The surface this nanobody covers is part sheet and part helix. It belongs to a putative endonuclease from Bacteroidota, where strands bearing tyrosines and aliphatic side chains lie beside a helical stretch dotted with polar and charged groups.

The target's sequence: MIYSVYILYSDTSDRYYIGHTGNVEKRLYEHNNPEVQTKYTSKYLPWRIVAHIEVSQDRGEAMKLERFIKQQKSRNFIESLIANQKDIEFIEKLMSSALSKSQ

The starting nanobody: EVQLVESGGGLVQAGGSLRLSCAASGSISSIFVMGWYRQAPGKQRVVVASIFSKGTIYYSNSVKGRFTISRDNAKNTVYLQMNSLKPEDTAVYYCWLGDYSTPDYWGQGTQVTVSS

Predicted structure:
């Protein structure tokens, strides 16, 4: 099982949401389904996935990457990540930064 | 399903200009982000420029100020105007659509060669 970090976008509110999961399609369904909505994400329906970064079989590494992205507190950082999500070297540097900082 | 066809590549002298086009077979108005990646010989594919559906534009530092990305939703086309070309810009340029809810869509690539 590969854990991923994902970024959601809400067209209605122009907001991003960052999370991690072992199943991105199931997680998107949960965010958009009234029966399983979280209190935060239910305010800004609907959501669509705009980035998906496969991390590893270690959930802890995905959690560290998620936390690292959130700690930047920067919309510009999120948008650069979305633009670079298919750049292997960028993603490797991002991962290295996220895992190193948590030490 | 969306198919992408790049065009506009070629051989140009340093300092010259080229305009790349990426025509999509379907509507691009709902696609969140579109852009261009490039791959130089022996190197990994890297971002060049991206344009978001909401209008935000991202440029890599190596092309900022020289390249301009745009999209025409009516023609389902994304453009890359490349000015002040340098030999370092020599690469295969790929059009890309970033909408995870559909499979990643990549074009076949168009060669750009900048001679000194």
């Amino acid at each position: 099982m590969i854990y991923s970090v994902y970024i959601l976008y809400s067209d209605t509110s122009d907001r991003y949401y960052i999370g991690h999961t072992g199943n991105v399609e199931k997680r998107l369904y949960e965010h958009n389904n009234p029966e399983v909505q979280t209190k935060y994400t239910s305010k800004y329906l609907p959501w669509r996935i705009v980035a998906h970064i496969e991390v590893s079989q270690d959930r802890g590494e995905a959690m560290k990457l998620e936390r690292f992205i959130k700690q930047q507190k920067s919309r510009n950082f999120i948008e650069s990540l979305i633009a670079n999500q298919k750049d292997i070297e960028f993603i490797e540097k991002l991962m290295s930064s996220a895992l190193s900082k948590s030490q | 399903e969306v198919q992408l066809v790049e065009s506009g590549g070629g051989l140009v002298q340093a300092g010259g200009s080229l305009r790349l086009s990426c025509a999509a077979s379907g509507s691009i108005s709902s696609i969140f982000v579109m852009g261009w990646y490039r791959q130089a010989p022996g190197k990994q594919r890297v971002v060049v420029a991206s344009i978001f559906s909401k209008g935000t534009i991202y440029y890599s530092n190596s092309v900022k100020g020289r390249f301009t990305i745009s999209r025409d939703n009516a023609k389902n086309t994304v453009y890359l105007q490349m000015n002040s070309l340098k030999p370092e810009d020599t690469a295969v340029y790929y059009c890309w659509l970033g909408d995870y809810s559909t499979p990643d869509y990549w074009g076949q690539g168009t060669q750009v060669t900048v001679s000194s």

Residues are numbered sequentially along each chain, not by an antibody scheme. The structures are models, and every verdict on binding is a prediction drawn from a computed interface score, not a measurement. Each round mutates the best design so far, called the template, and is compared with it.

Round 1 makes Gly98Leu in CDR3, the nanobody's third binding loop, where the glycine has no lasting contact with the target. The mutant is superior by the score and becomes the template. The leucine rests against target Val50, and binder Arg45 gains a hydrogen bond to the backbone of target Lys86, though binder Ser30 loses its bond to target Arg48. The benefit may come from the added packing, or simply from replacing a very flexible residue in the loop.

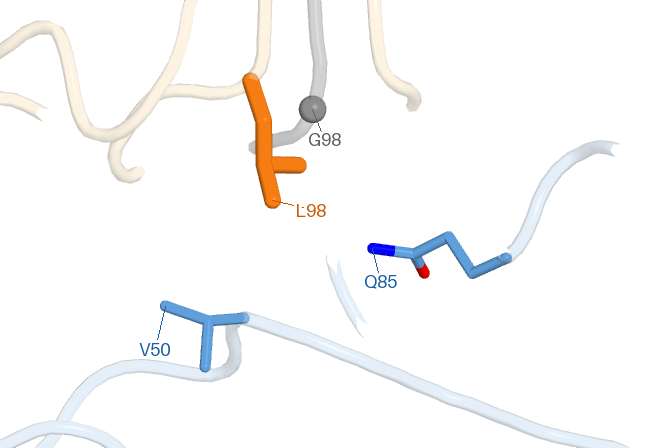
Gly98Leu beside target Val50 and Gln85, with the old residue in gray, the new one in orange and the target's residues in blue. In every panel, a dashed line is a polar contact in that particular model; the discussion ignores those that don't recur across predictions.

Round 2 tries Phe32Tyr in CDR1. The phenylalanine sits in a hydrophobic patch formed by target Tyr9, Tyr16, Val50 and Ile82. The score is essentially unchanged, so the template stays. Tyrosine occupies the same patch and hydrogen-bonds to target Tyr16, a bond that may only repay the cost of taking its hydroxyl out of water.

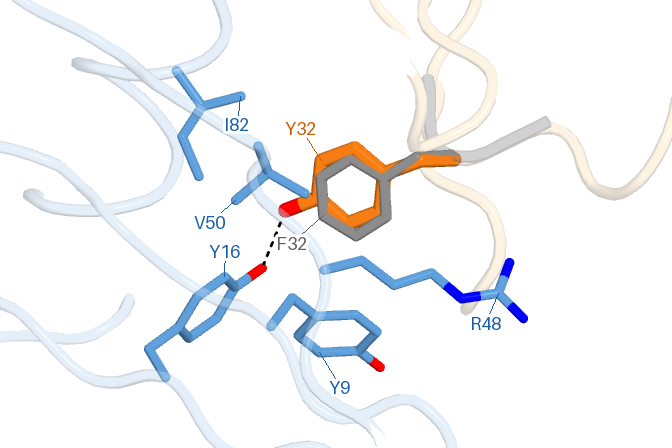
Phe32Tyr among target Tyr9, Tyr16, Arg48, Val50 and Ile82.

Round 3 adds the same hydroxyl in CDR2 with Phe52Tyr, on a ring that lies against Glu79 and Ile82 of the target's helix. This is expected to hurt badly. The tyrosine keeps both contacts and even hydrogen-bonds to the backbone of target Glu79 and Ala83, so the contacts do not explain the drop. Possibly a polar group is costly to fit so close to the helix.

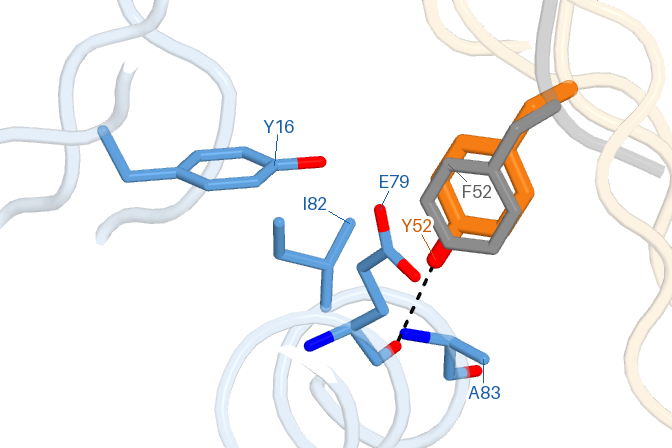
Phe52Tyr with target Tyr16, Glu79, Ile82 and Ala83.

In round 4, Phe32Leu replaces the ring that touches target Tyr9, Tyr16, Val50 and Ile82. The result is inferior by the score. Leucine still reaches target Tyr9 and Val50 but loses Tyr16 and Ile82, which suggests that it takes a broad aromatic side chain to span this patch.

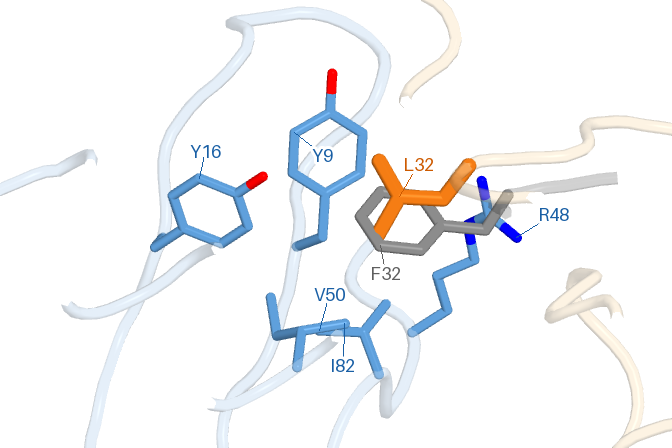
Phe32Leu among target Tyr9, Tyr16, Arg48, Val50 and Ile82.

Round 5 combines Ser50Phe + Leu98Asn + Tyr100Arg. In the template, the CDR2 serine grazes target Ala83, the leucine meets target Val50, and the CDR3 tyrosine leans on target Arg48. By the score, the combination is far inferior. The model cannot place this nanobody reliably, so there are no new contacts to read. Added bulk, lost hydrophobic surface and a positive charge near the target's arginine are all plausible causes, and this round cannot separate them.

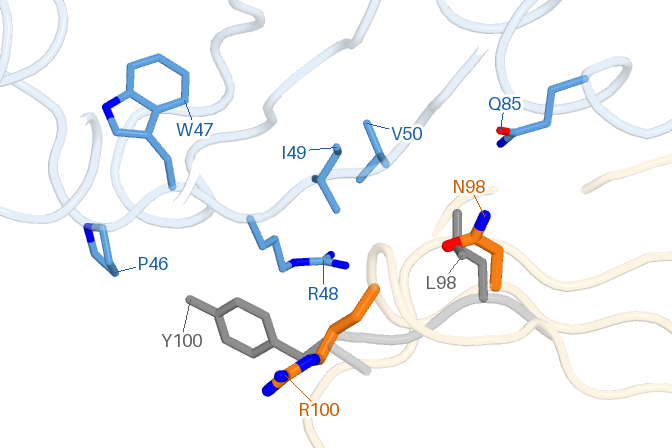
Tyr100Arg and Leu98Asn with target Pro46, Trp47, Arg48, Ile49, Val50 and Gln85.

Round 6 brings Trp96His to the base of CDR3, where the tryptophan presses against target Gln85 and Lys86. The mutation is expected to hurt a great deal. Histidine only brushes Lys86, and binder Arg45 loses its hydrogen bond to that lysine's backbone. The smaller, more polar ring probably cannot supply the wide face on which these long target side chains rest.

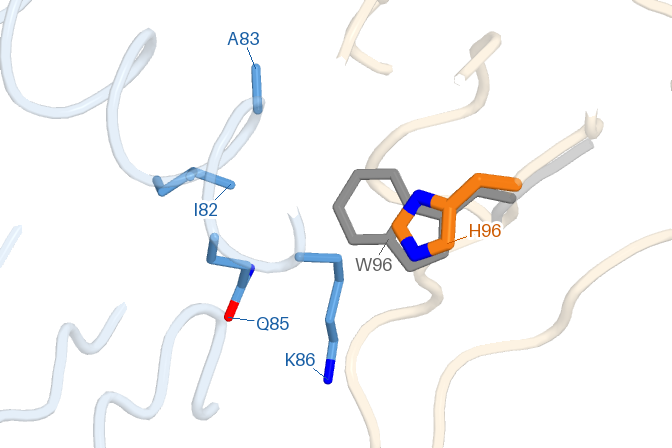
Trp96His beside target Ile82, Ala83, Gln85 and Lys86.

Round 7 tests Ser50Arg alone, at the serine that just reaches target Ala83. The design is far inferior by the score and has no dependable binding orientation. A reasonable inference is that there is little room between this position and the target's helix, which would also fit the result with phenylalanine in round 5.

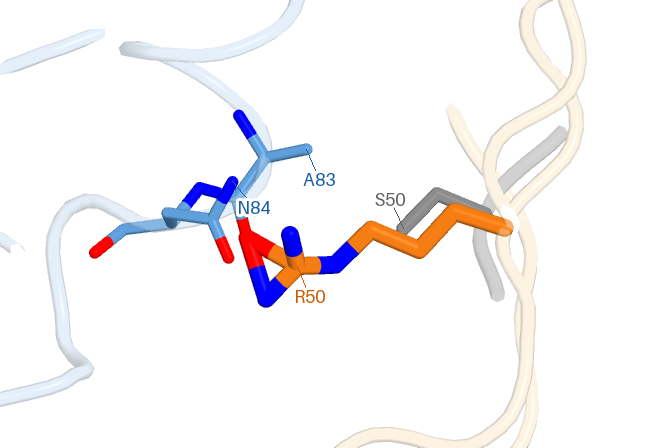
Ser50Arg next to target Ala83 and Asn84.

With Leu98Pro, round 8 exchanges the leucine that lies against target Val50. The score holds about level, and leucine stays in the template. Proline makes no persistent target contact, and several other contacts return to their starting pattern. Since it matches leucine anyway, the gain in round 1 may owe more to restraining the loop than to touching target Val50.

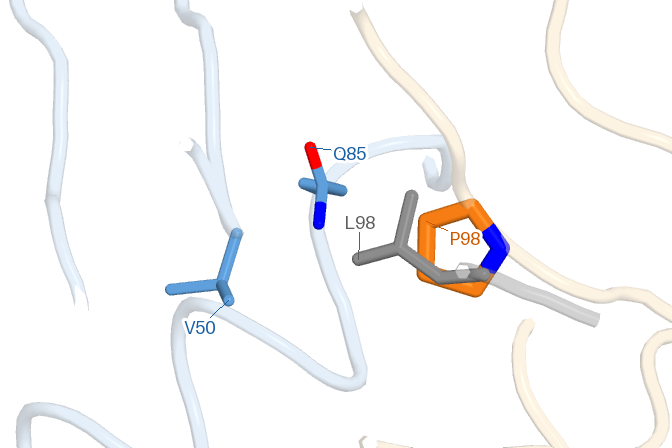
Leu98Pro with target Val50 and Gln85.

Round 9 makes Thr56Ser in CDR2, where the threonine sits against target Glu79. This mutation is expected to help, and it joins Leu98 in the template. The serine hydrogen-bonds to Glu79, while nearby binder Lys54 gains contact with target Asp14. Without the methyl group, the hydroxyl is presumably freer to turn toward the glutamate.

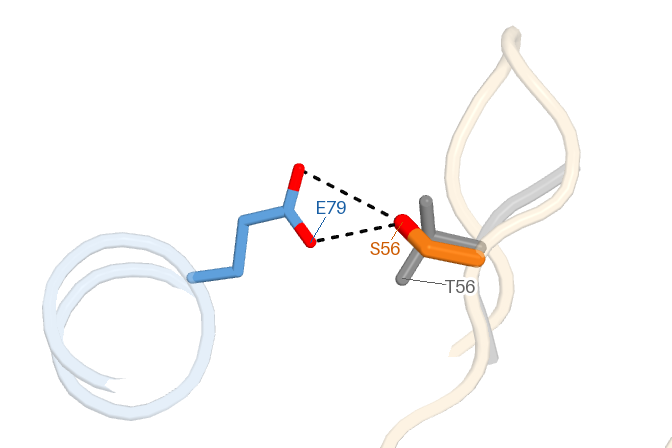
Thr56Ser beside target Glu79.

Round 10 tries Tyr58Ser. This CDR2 tyrosine lies across target Ser80, Ala83 and Asn84 and hydrogen-bonds to the asparagine. The score rates the mutant far inferior. Serine keeps none of those contacts, most likely because it is too short to cover the helix or bring its hydroxyl within reach.

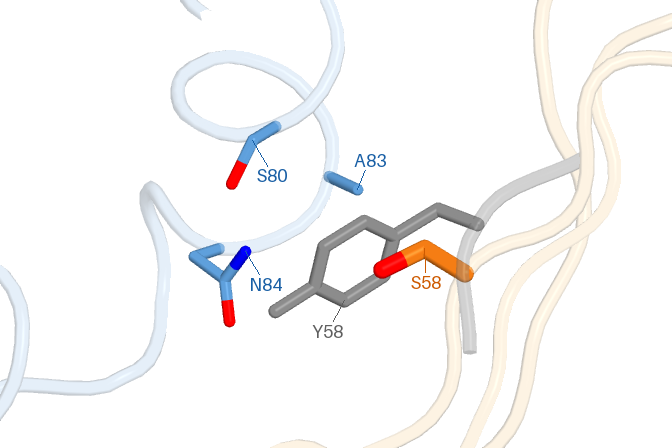
Tyr58Ser with target Ser80, Ala83 and Asn84.

Round 11 introduces Phe32Tyr + Val33Ile + Tyr100Lys. The phenylalanine fills its hydrophobic patch, and the valine has no stable partner. In the current template, binder Tyr100 touches target Tyr9, Arg48 and Val50 and hydrogen-bonds to target Asp11. Together the mutations are about neutral by the score, and none is kept. The new tyrosine bonds to target Tyr16 and the isoleucine reaches target Ala83, but the lysine only skims target Arg48 and Ile49. Gains and losses may be cancelling.

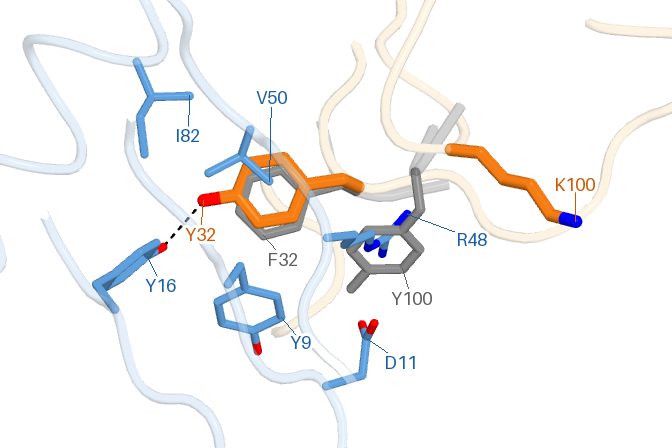
Phe32Tyr and Tyr100Lys with target Tyr9, Asp11, Tyr16, Arg48, Val50 and Ile82.

Round 12 repeats Phe32Tyr by itself, now on the template carrying Ser56, where the ring still meets target Tyr9, Tyr16, Val50 and Ile82. It makes no real difference to the score, and the template is unchanged. The hydrogen bond to target Tyr16 reappears, while binder Lys54 loses a salt bridge to target Asp11. The ring seems to matter more than its hydroxyl.

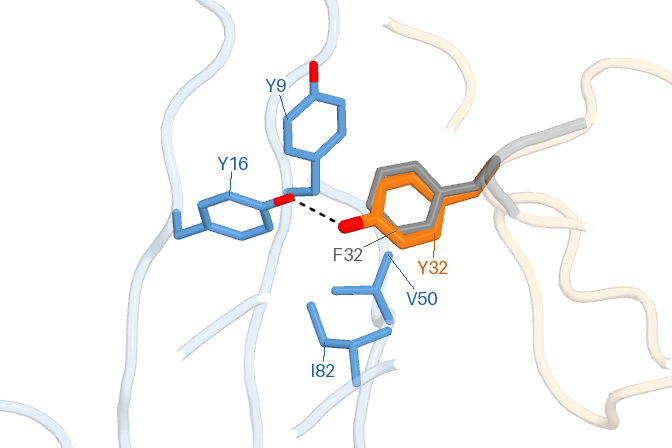
Phe32Tyr among target Tyr9, Tyr16, Val50 and Ile82.

In round 13, Phe52Met puts a flexible chain in place of the ring on target Glu79 and Ile82. The swap is expected to hurt severely. Methionine touches the same residues, although binder Lys54 shifts from target Asp11 and Asp14 toward Glu79, close to the like charge of target Arg75. Taken with round 3, this suggests that the site prefers a side chain that is both flat and wholly nonpolar.

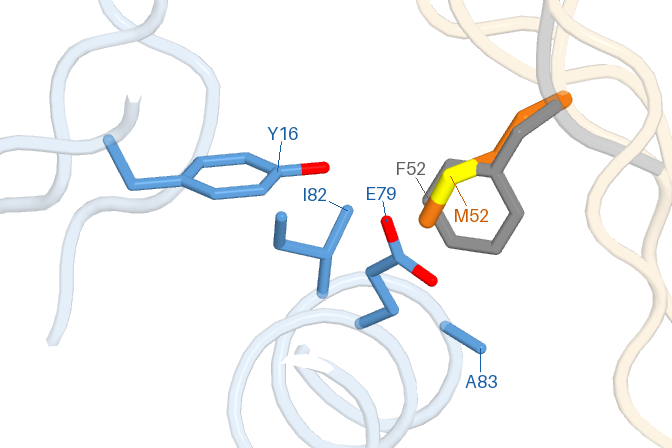
Phe52Met with target Tyr16, Glu79, Ile82 and Ala83.

Round 14 combines Phe32Tyr + Asp99Lys + Tyr100Thr. The phenylalanine is in its usual patch, the aspartate has no regular target contact, and the outgoing tyrosine engages target Tyr9, Asp11, Arg48 and Val50. The trio is superior by the score, and all three enter the template.

Binder Tyr32 bonds to target Tyr16 as before. Binder Lys99 and Ser30 form backbone hydrogen bonds with target Arg48, and the new threonine rests on that arginine. Binder Ser101 now pairs backbone to backbone with target Ile49, as neighboring strands do. CDR3 appears to settle better along the target's strand, though no single mutation can claim the credit.

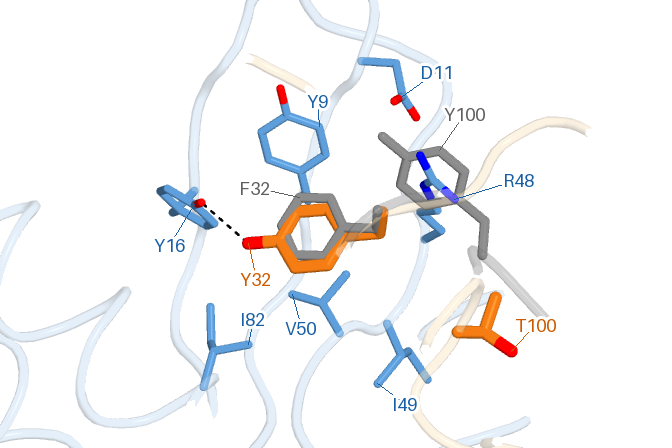
Phe32Tyr and Tyr100Thr with target Tyr9, Asp11, Tyr16, Arg48, Ile49, Val50 and Ile82.

Round 15 makes Tyr58Trp, at the ring that covers target Ser80, Ala83 and Asn84 and bonds to the last of them. By the score, this one is inferior. Tryptophan covers the same residues but lacks the hydrogen bond. The setback is milder than with serine, which suggests that the ring and its well-placed hydroxyl each contribute.

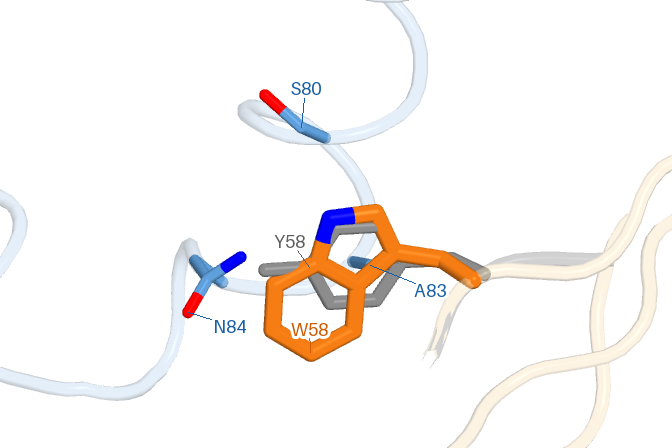
Tyr58Trp with target Ser80, Ala83 and Asn84.

Round 16 applies Tyr32Phe, removing the hydroxyl that bonds to target Tyr16. The score stays much the same, and the template retains tyrosine. Phenylalanine holds the whole hydrophobic patch and also touches target Arg48. This reversal points to the two CDR3 mutations, singly or together, as the source of the gain in round 14.

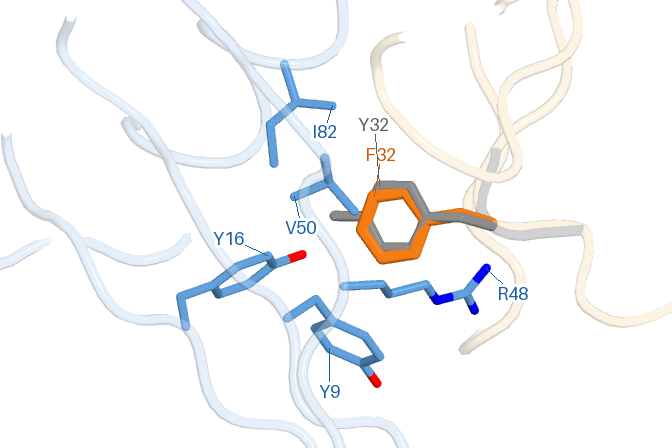
Tyr32Phe among target Tyr9, Tyr16, Arg48, Val50 and Ile82.

Round 17 tries Ile31Asp in CDR1, where the isoleucine makes only glancing contact with target Arg48. It is expected to hurt. The aspartate is just as marginal a partner and forms no salt bridge, while binder Lys54 loses touch with target Asp14. These contacts explain little, though the isoleucine may help support the shape of its loop.

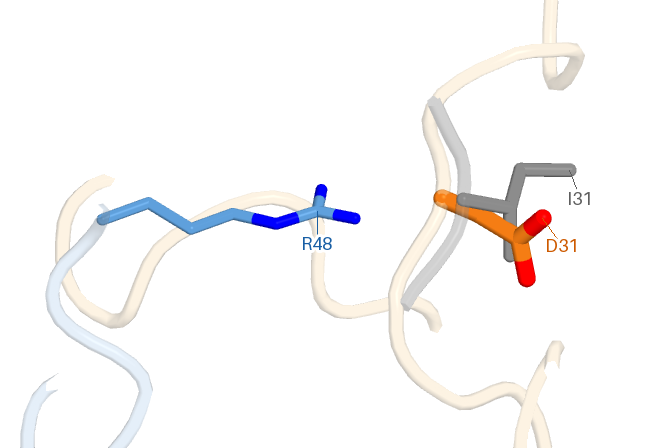
Ile31Asp near target Arg48.

Next door, round 18 makes Ser30Asp, at a serine with a backbone hydrogen bond to target Arg48. The mutation is expected neither to help nor to hurt, and it is not adopted. The bond survives, again with no salt bridge, so the interaction probably depends little on the side chain at this position.

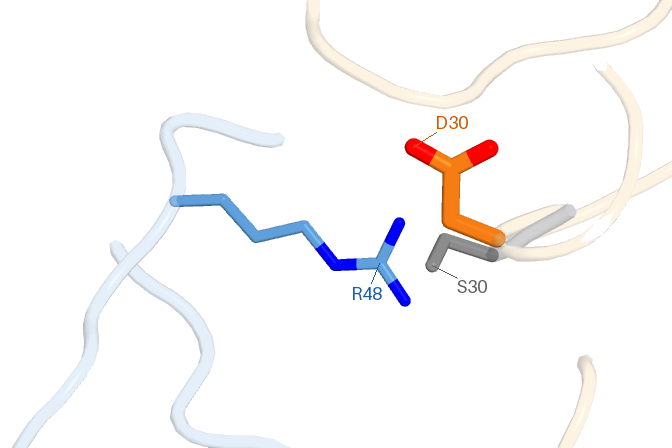
Ser30Asp near target Arg48.

Round 19 tests Lys54Phe in CDR2, where the lysine lies against target Tyr9 and Asp14. The mutant is far inferior by the score, and its position on the target is uncertain. With target Asp11, Asp14 and Glu79 all in the neighborhood, a flexible, positive side chain probably suits this spot much better than a rigid hydrophobic ring.

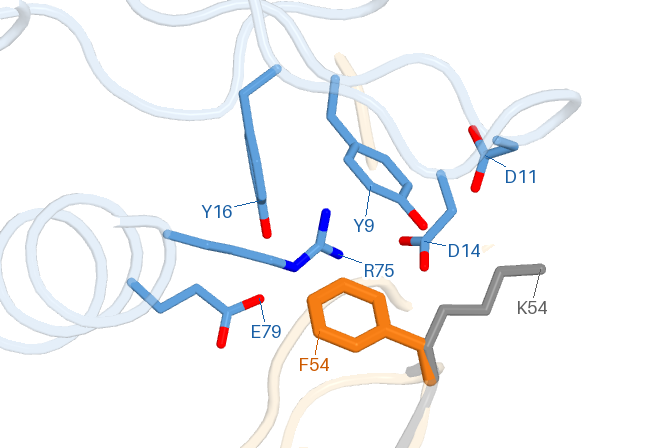
Lys54Phe, laid onto the template's pose, with target Tyr9, Asp11, Asp14, Tyr16, Arg75 and Glu79.

The best design overall is the one from round 14, carrying Phe32Tyr + Thr56Ser + Gly98Leu + Asp99Lys + Tyr100Thr. It is far superior to the starting nanobody by the score, and its interface is modelled with confidence.

Its sequence: EVQLVESGGGLVQAGGSLRLSCAASGSISSIYVMGWYRQAPGKQRVVVASIFSKGSIYYSNSVKGRFTISRDNAKNTVYLQMNSLKPEDTAVYYCWLLKTSTPDYWGQGTQVTVSS

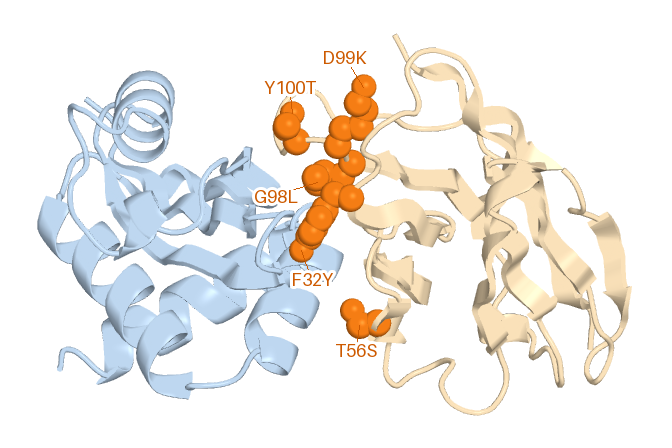
The whole final complex, with the target in pale blue, the binder in pale orange and the side chains that differ from the start as orange spheres.

For this target, the predictions favor a binder built around a set of aromatic side chains. Binder position 32 takes phenylalanine or tyrosine to span target Tyr9, Tyr16, Val50 and Ile82. Along the target's helical stretch, the preferred binder residues are Phe52 against Glu79 and Ile82, Tyr58 bonded to Asn84, and Trp96 against Gln85 and Lys86. Binder Tyr37, Arg45, Asp104 and Trp106 also gather around target Lys86, although no mutation tests their importance.

Around that core, the predictions favor a binder with lysine at 54 near the target's acidic residues, serine at 56 to bond with target Glu79, and leucine or proline rather than glycine at 98. Binder Lys99 and Thr100 are favored as a pair, with CDR3 lying along target Arg48 and Ile49. The changes to avoid in the binder are smaller side chains at the aromatic positions, a hydroxyl on the ring at 52, tryptophan at 58, bulk at 50, aspartate at 31 and a hydrophobic ring at 54.